Researcher: The target is a NIPSNAP domain-containing protein from Paenibacillaceae.

Target sequence: MKGRGAMFKCFVEYRIASEHCSAYTQWMKARLVDNPHVHLYEGTEQPGLYVEVWEAATEGAAEQMKKERCDERSAWHEMTCWVPGGPSKVHAWIFRAV

Starting binder sequence: GILEKMKEFYEKAKNEPEFLANEEAFREGLHSLFREMMAETEGMSEETRRRYHRLFDEFRKEMWEIRDEYKANQ

Computed backbone of the complex, before any changes:
Amino acid sequence: MKGRGAMFKCFVEYRIASEHCSAYTQWMKARLVDNPHVHLYEGTEQPGLYVEVWEAATEGAAEQMKKERCDERSAWHEMTCWVPGGPSKVHAWIFRAV
Amino acid sequence: GILEKMKEFYEKAKNEPEFLANEEAFREGLHSLFREMMAETEGMSEETRRRYHRLFDEFRKEMWEIRDEYKANQ
Repeated sequence: MKGRGAMFKCFVEYRIASEHCSAYTQWMKARLVDNPHVHLYEGTEQPGLYVEVWEAATEGAAEQMKKERCDERSAWHEMTCWVPGGPSKVHAWIFRAV
Repeated sequence: GILEKMKEFYEKAKNEPEFLANEEAFREGLHSLFREMMAETEGMSEETRRRYHRLFDEFRKEMWEIRDEYKANQ
């Protein structure tokens, strides 16, 4: 383990319904300005499929990020109204650098 | 507009215990307000929309604090 960074990432994946993409993009753009540790990607062959990559220094920080990101009381929860199938279709995983 | 509706929501949260009792309805009410905010701000500048989002974030936190206080006193 020595010599490898202890970097962790939380990946959050979901689809946004096409009719809601303008609202989602507007909302997410504003959120990203205030959350520089979050990076957003759209599928190159799957329009409307998004992956957020959250940068964390430790596994504990990544776990807290995942908890907050998926908390139904958080500001992040608002985007689930644009996800086909609702909150249960927002998927999150934590990965360790190897 | 949305600021007036947010004030109305706040007044109900402060004055109507039954408004706070059903967590699902309370959460759905906040979500509905958020959607109205998004609709009202659609044509506004990027800077102004960002200001509304930050304001709503703080409002959401305050509303949940009010409900949490109610629950703690039950």

Modeller: All structures and outcomes here are computed by a structural model, so they are plausible but untested by experiment.

Researcher: Is binding diminished in the R27K+M38H+R50K+D68Q variant?

Modeller: Yes, predicted binding is greatly diminished. Binder K27 keeps the salt bridge to target E72, but H38 loses methionine's contact with target W27, and K50 lets go of target A30 and V33. Binder Q68 holds target R73 by a hydrogen bond instead of a salt bridge. These losses may add up, though none is isolated.

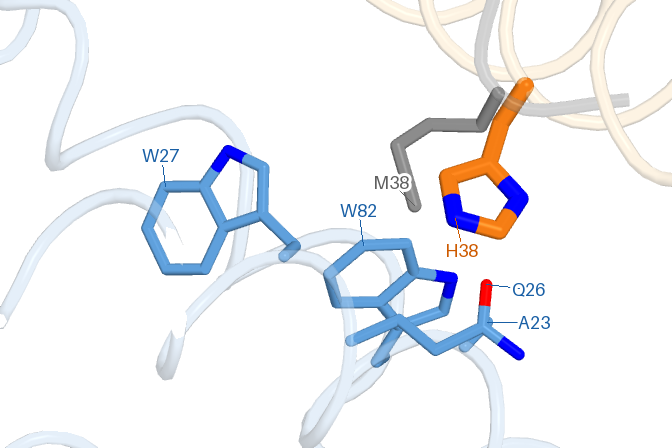
M38H near target A23, Q26, W27 and W82, with the old side chain gray, the new one orange and target residues blue. Dashes in these pictures mark polar contacts in a single prediction; the text follows the consensus of the predictions, so the two can differ.

Researcher: I'm thinking about E65K+D68E. Worth it?

Modeller: Probably not; binding is predicted to fall. Binder position 65 has no stable contact either way, and E68 preserves the salt bridge to target R73. Elsewhere some contacts form, while binder H53 leaves target A30. The contacts don't clearly explain the drop.

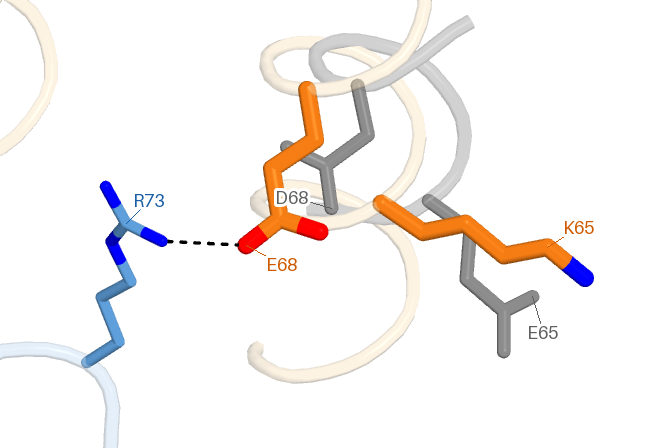
D68E and E65K, shown with target R73.

Researcher: Where does Y52L+R60S+W64Y+D68F land relative to the parent, our best design so far?

Modeller: Far below it, with no reliable binding mode predicted. Binder Y52 has no lasting target contact, but R60 pairs with target E78, W64 rests against target R73, and D68 pairs with that same arginine. Serine and phenylalanine cannot form those salt bridges, a likely cost.

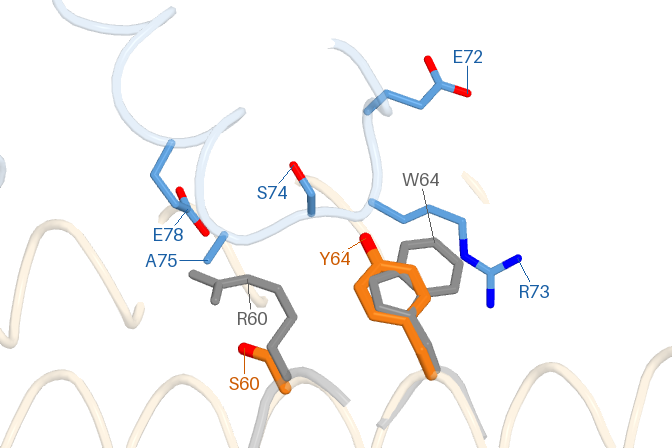
R60S and W64Y overlaid on the parent's pose, near target E72, R73, S74, A75 and E78.

Researcher: Estimate whether H53I improves, impairs or maintains binding.

Modeller: It likely improves binding. In the binder's fourth helix, histidine touches target W27 and A30; isoleucine retains only W27. A few contacts elsewhere also lapse, so the gain isn't explained by added contacts. My inference is that a fully nonpolar side chain suits the tryptophan's ring better. This design becomes the parent.

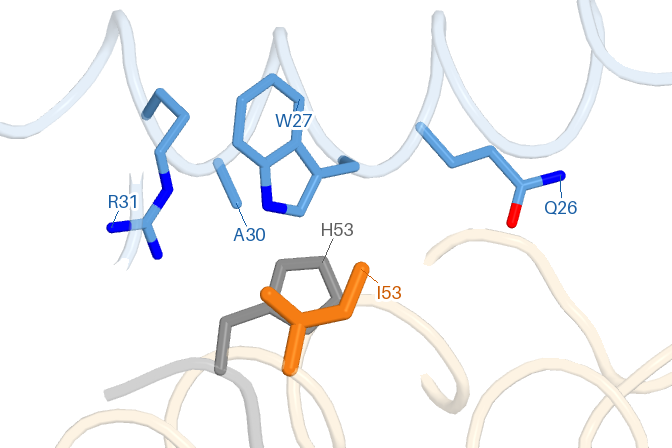
H53I beside target Q26, W27, A30 and R31.

Researcher: Is R60I+W64Y deleterious to binding?

Modeller: Yes, severely so in the prediction, which cannot place the binder with confidence. Isoleucine lacks the reach and charge that let binder R60 lie along target A75 and pair with target E78. Tyrosine also offers target R73 a smaller ring than binder W64 does. Either could be responsible.

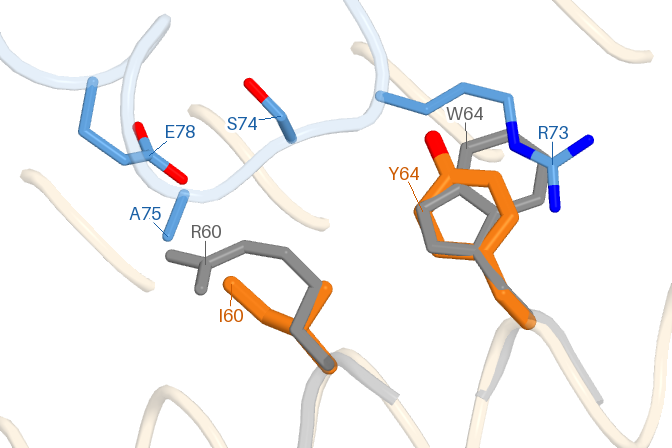
R60I and W64Y overlaid on the parent's pose, near target R73, S74, A75 and E78.

Researcher: Does H31E+F34N+R50E+R60L diminish binding?

Modeller: Yes, predicted binding drops sharply, and no dependable pose emerges. In the parent, binder H31, F34 and R60 all meet target E78, with F34 also against target W27 and W82; binder R50 only grazes target A30. The substitutions remove an aromatic ring and replace E78's polar partners with an acid and a leucine, probably a poor setting for its negative charge.

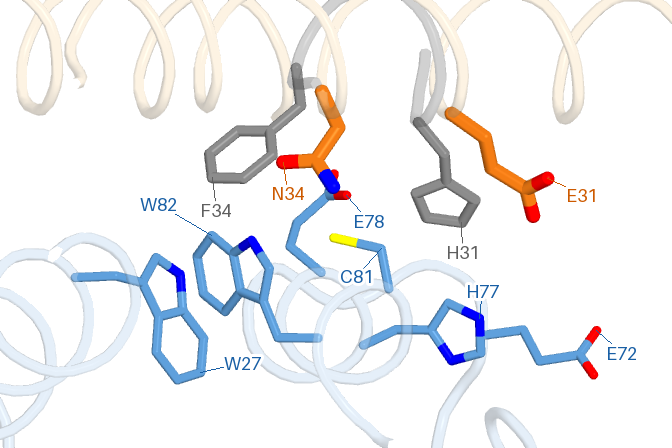
F34N and H31E overlaid on the parent's pose, near target W27, H77, E78, C81 and W82.

Researcher: Would R27L+F34W be worth making?

Modeller: Probably not; weaker binding is expected. Binder L27 still touches target E72 but forfeits the salt bridge. Binder W34 keeps phenylalanine's contacts and adds target C81, while binder M38 loses target A23. The missing charge, the bulkier ring or both may account for it.

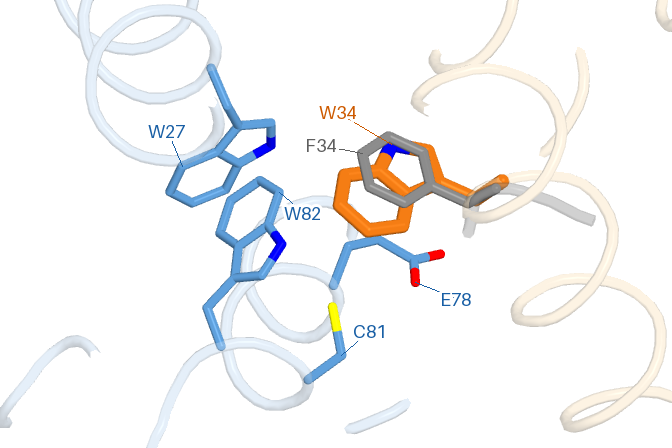
F34W among target W27, E78, C81 and W82.

Researcher: Where does R27N+R35F+I53V+R54Y fall against the parent?

Modeller: Below it in predicted binding. Binder N27 trades the salt bridge to target E72 for a hydrogen bond to its backbone. Binder F35 reaches beyond target C81 to H20 and W82, V53 adds target A30, and Y54 hydrogen-bonds to the A30 backbone where arginine only brushes target V33 and D34. These additions may not repay the lost charge pair.

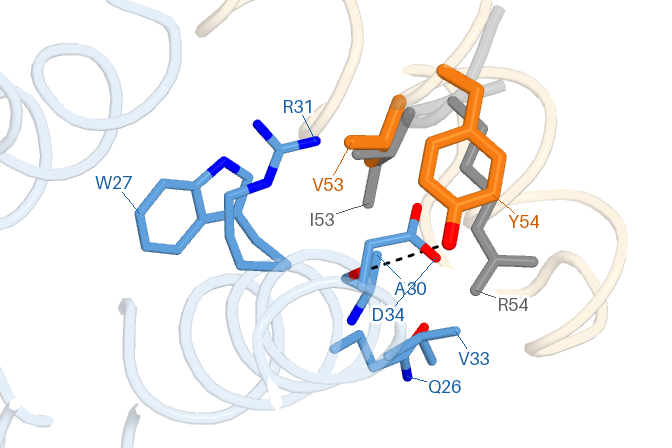
I53V and R54Y near target W27, A30, R31, V33 and D34.

Researcher: What is your estimate for E46R+F56W: improved, impaired or maintained?

Modeller: Binding is likely much impaired. Binder E46 forms a salt bridge with target K29, whereas R46, now sharing the lysine's charge, makes no stable contact. Binder W56 gains a hydrogen bond to target E78, which phenylalanine merely skims. The charge reversal is the more obvious suspect, but it isn't tested alone.

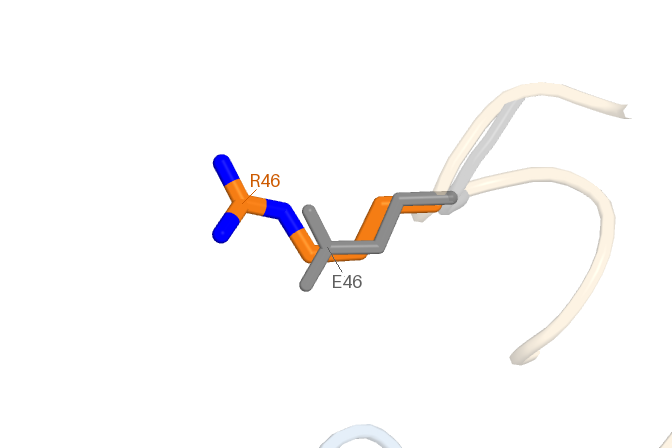
E46R, with the parent laid onto the new pose and no target residue close enough to draw.

Researcher: Is E23R+E42A deleterious?

Modeller: No, it is predicted to be advantageous. Binder E23 makes only glancing contact with target R73; arginine forms a salt bridge with target E72, despite R73's like charge nearby. Binder position 42, previously without steady contact, now hydrogen-bonds through its backbone to target Q26, and binder M38 exchanges target A23 for Q26 and W27. Either substitution could drive the gain, and both enter the parent.

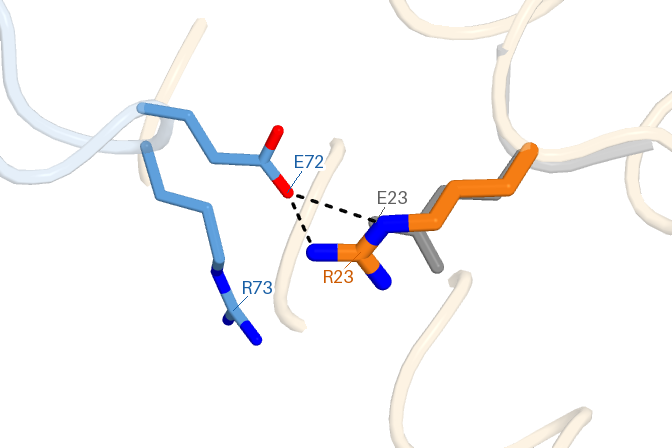
E23R near target E72 and R73, with the previous parent laid onto the new pose.

Researcher: Is binding diminished with R23M+R35N+R54K+W64F?

Modeller: No, the model has it enhanced. Binder M23 gives up both the bridge to target E72 and the proximity to target R73, so that bridge appears dispensable. Binder N35 hydrogen-bonds to target W82 in place of arginine's contact with target C81. Binder K54 preserves a salt bridge to target D34, and F64 stays against target R73. The credit belongs to the set, which is carried forward.

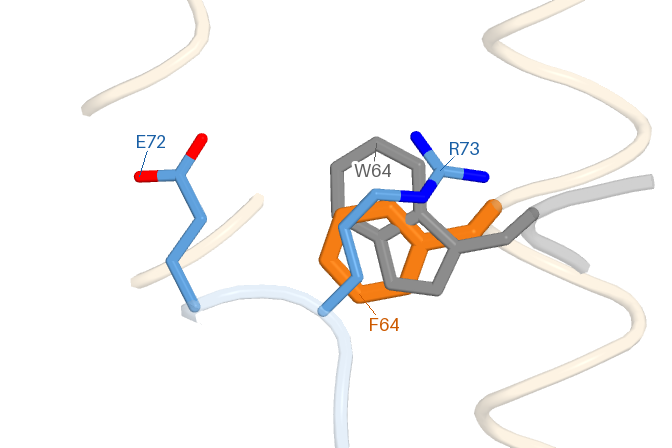
W64F beside target E72 and R73.

Researcher: How about A42Y+E46I+I53V+F64A? Worth it?

Modeller: Probably not; binding is predicted to fall steeply, with no trustworthy placement. Binder I46 cannot pair with target K29, A64 has no ring for target R73, and V53 offers less surface to target W27. Tyrosine at binder position 42 might also crowd the backbone's approach to target Q26.

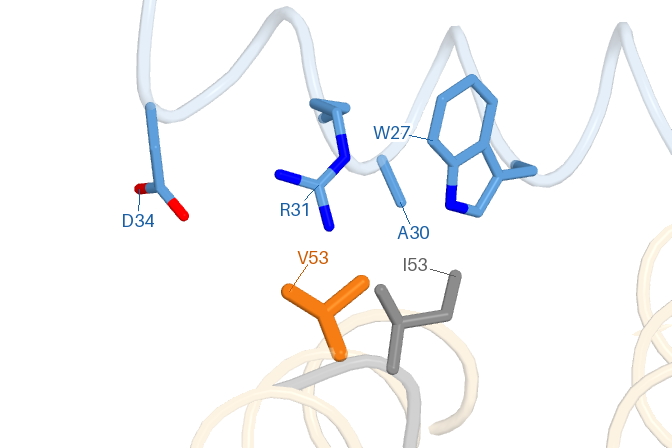
I53V overlaid on the parent's pose, near target W27, A30, R31 and D34.

Researcher: Where does R50Y+F64W land?

Modeller: Below the parent, as modelled. Binder Y50 still touches target A30 and V33, but a hydrogen bond replaces arginine's salt bridge to target D34. Binder W64 meets target R73 as phenylalanine does. Elsewhere, binder A42 loses its bond to target Q26, and binder K54 comes near the like-charged target R31. The weaker charge complementarity may contribute.

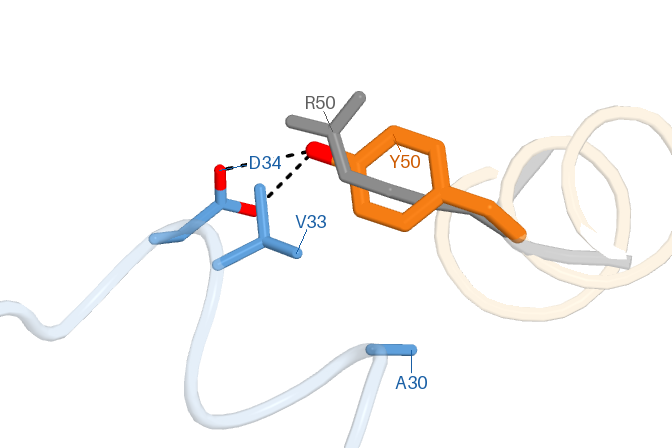
R50Y beside target A30, V33 and D34.

Researcher: Estimate whether D57N improves, impairs or maintains binding.

Modeller: It likely impairs binding greatly, leaving the docking uncertain. Binder D57, in the fourth helix, forms a salt bridge with target R31 and touches target A75. Asparagine is nearly the same size but neutral, so this lone substitution strongly suggests that the negative charge matters.

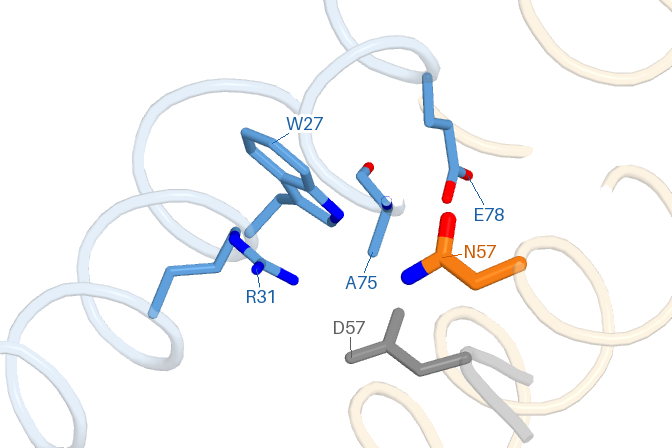
D57N near target W27, R31, A75 and E78.

Researcher: Is M38Q+R49Y deleterious?

Modeller: Yes, and the predicted loss is large. Binder M38, in the third helix, nestles among target A23, Q26, W27 and W82; glutamine keeps only W82. Binder Y49 extends arginine's contact with target Q26 to W27 and A30, while binder A42 loses its hydrogen bond. A polar amide plausibly suits this largely hydrophobic patch poorly, although tyrosine may share the blame.

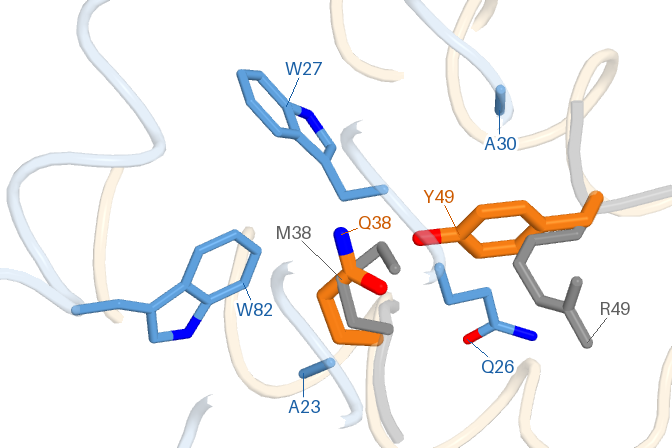
M38Q and R49Y near target A23, Q26, W27, A30 and W82.

Researcher: Does M38Q+A42S+I53G+D68N diminish binding?

Modeller: Yes, drastically in the model, which settles on no convincing complex. Binder M38 and I53 both cover target W27; glutamine is more polar, and glycine removes the side chain and tends to destabilize helices. Binder N68 lacks the charge for target R73. Serine at binder position 42 could in principle keep the backbone bond to target Q26.

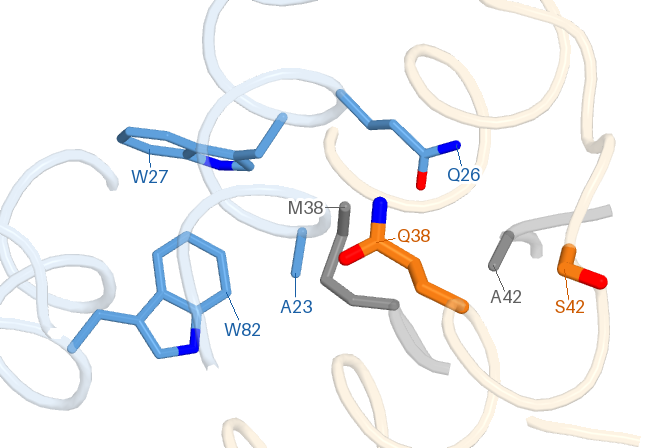
M38Q and A42S overlaid on the parent's pose, near target A23, Q26, W27 and W82.

Researcher: I'm thinking about R27L+M38Q+R50D+I53K. Worth it?

Modeller: Probably not; a large fall in binding is expected, and the pose is unresolved. Binder L27 cannot bridge to target E72, and D50 would bring a like charge toward target D34, arginine's partner. Binder Q38 and K53 would put polar groups where nonpolar ones meet target W27. Any of these could hurt.

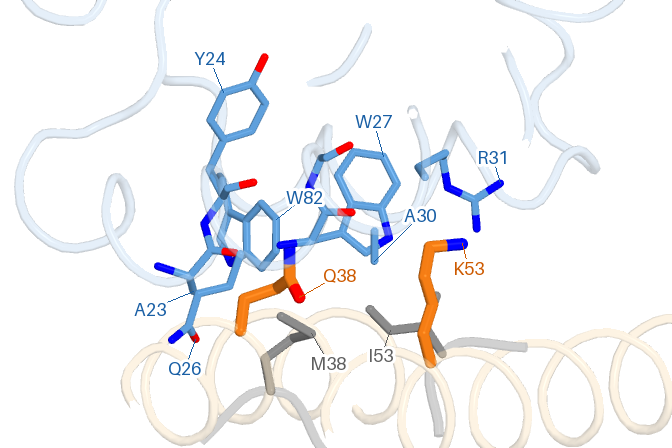
M38Q and I53K overlaid on the parent's pose, near target A23, Q26, W27, A30, R31 and W82.

Researcher: Where does F34L+F64N land relative to the parent?

Modeller: Far below it, without a credible predicted arrangement. Binder F34 sits among target W27, E78, C81 and W82, and binder F64 lies against target R73. Leucine stays hydrophobic but loses the flat ring, while asparagine is small and polar. At least one of these rings appears important.

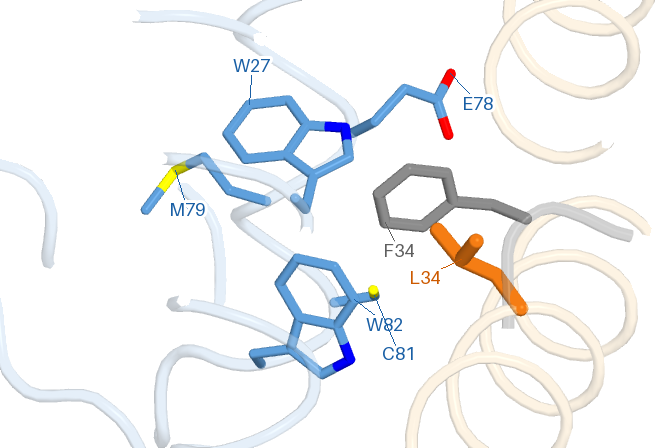
F34L among target W27, E78, M79, C81 and W82.

Researcher: Which design is best overall?

Modeller: The one carrying E23M+R35N+E42A+H53I+R54K+W64F relative to the start. It is predicted to bind far better, with a confidently modelled interface.

Final binder sequence: GILEKMKEFYEKAKNEPEFLANMEAFREGLHSLFNEMMAETAGMSEETRRRYIKLFDEFRKEMFEIRDEYKANQ

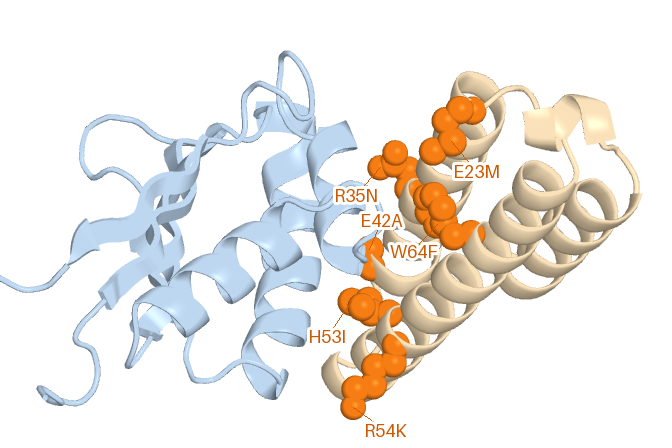
The final complex, with the target pale blue, the binder pale orange and side chains that differ from the start as orange spheres.

Researcher: What does this target want from a binder?

Modeller: The predictions favor nonpolar side chains from the binder's third and fourth helices around target W27 and W82: phenylalanine at binder position 34, methionine at 38 and isoleucine at 53. They also favor an aromatic ring at binder position 64 against target R73.

Around that core, they favor matched charges. The clearest case is binder D57 with target R31. Binder E46 and D68 pair with target K29 and R73, binder R27 and R60 with target E72 and E78, and binder R50 and K54 with target D34. Hydrogen bonds link binder H31, N35 and the A42 backbone to target E78, W82 and Q26, respectively.

The predictions disfavor neutralizing or reversing those charges, making binder positions 38 or 53 polar, and removing the rings at 34 and 64. New contacts from larger aromatics do not ensure a gain. Only H53I and D57N are isolated, so the other preferences are inferred from contacts and combined substitutions.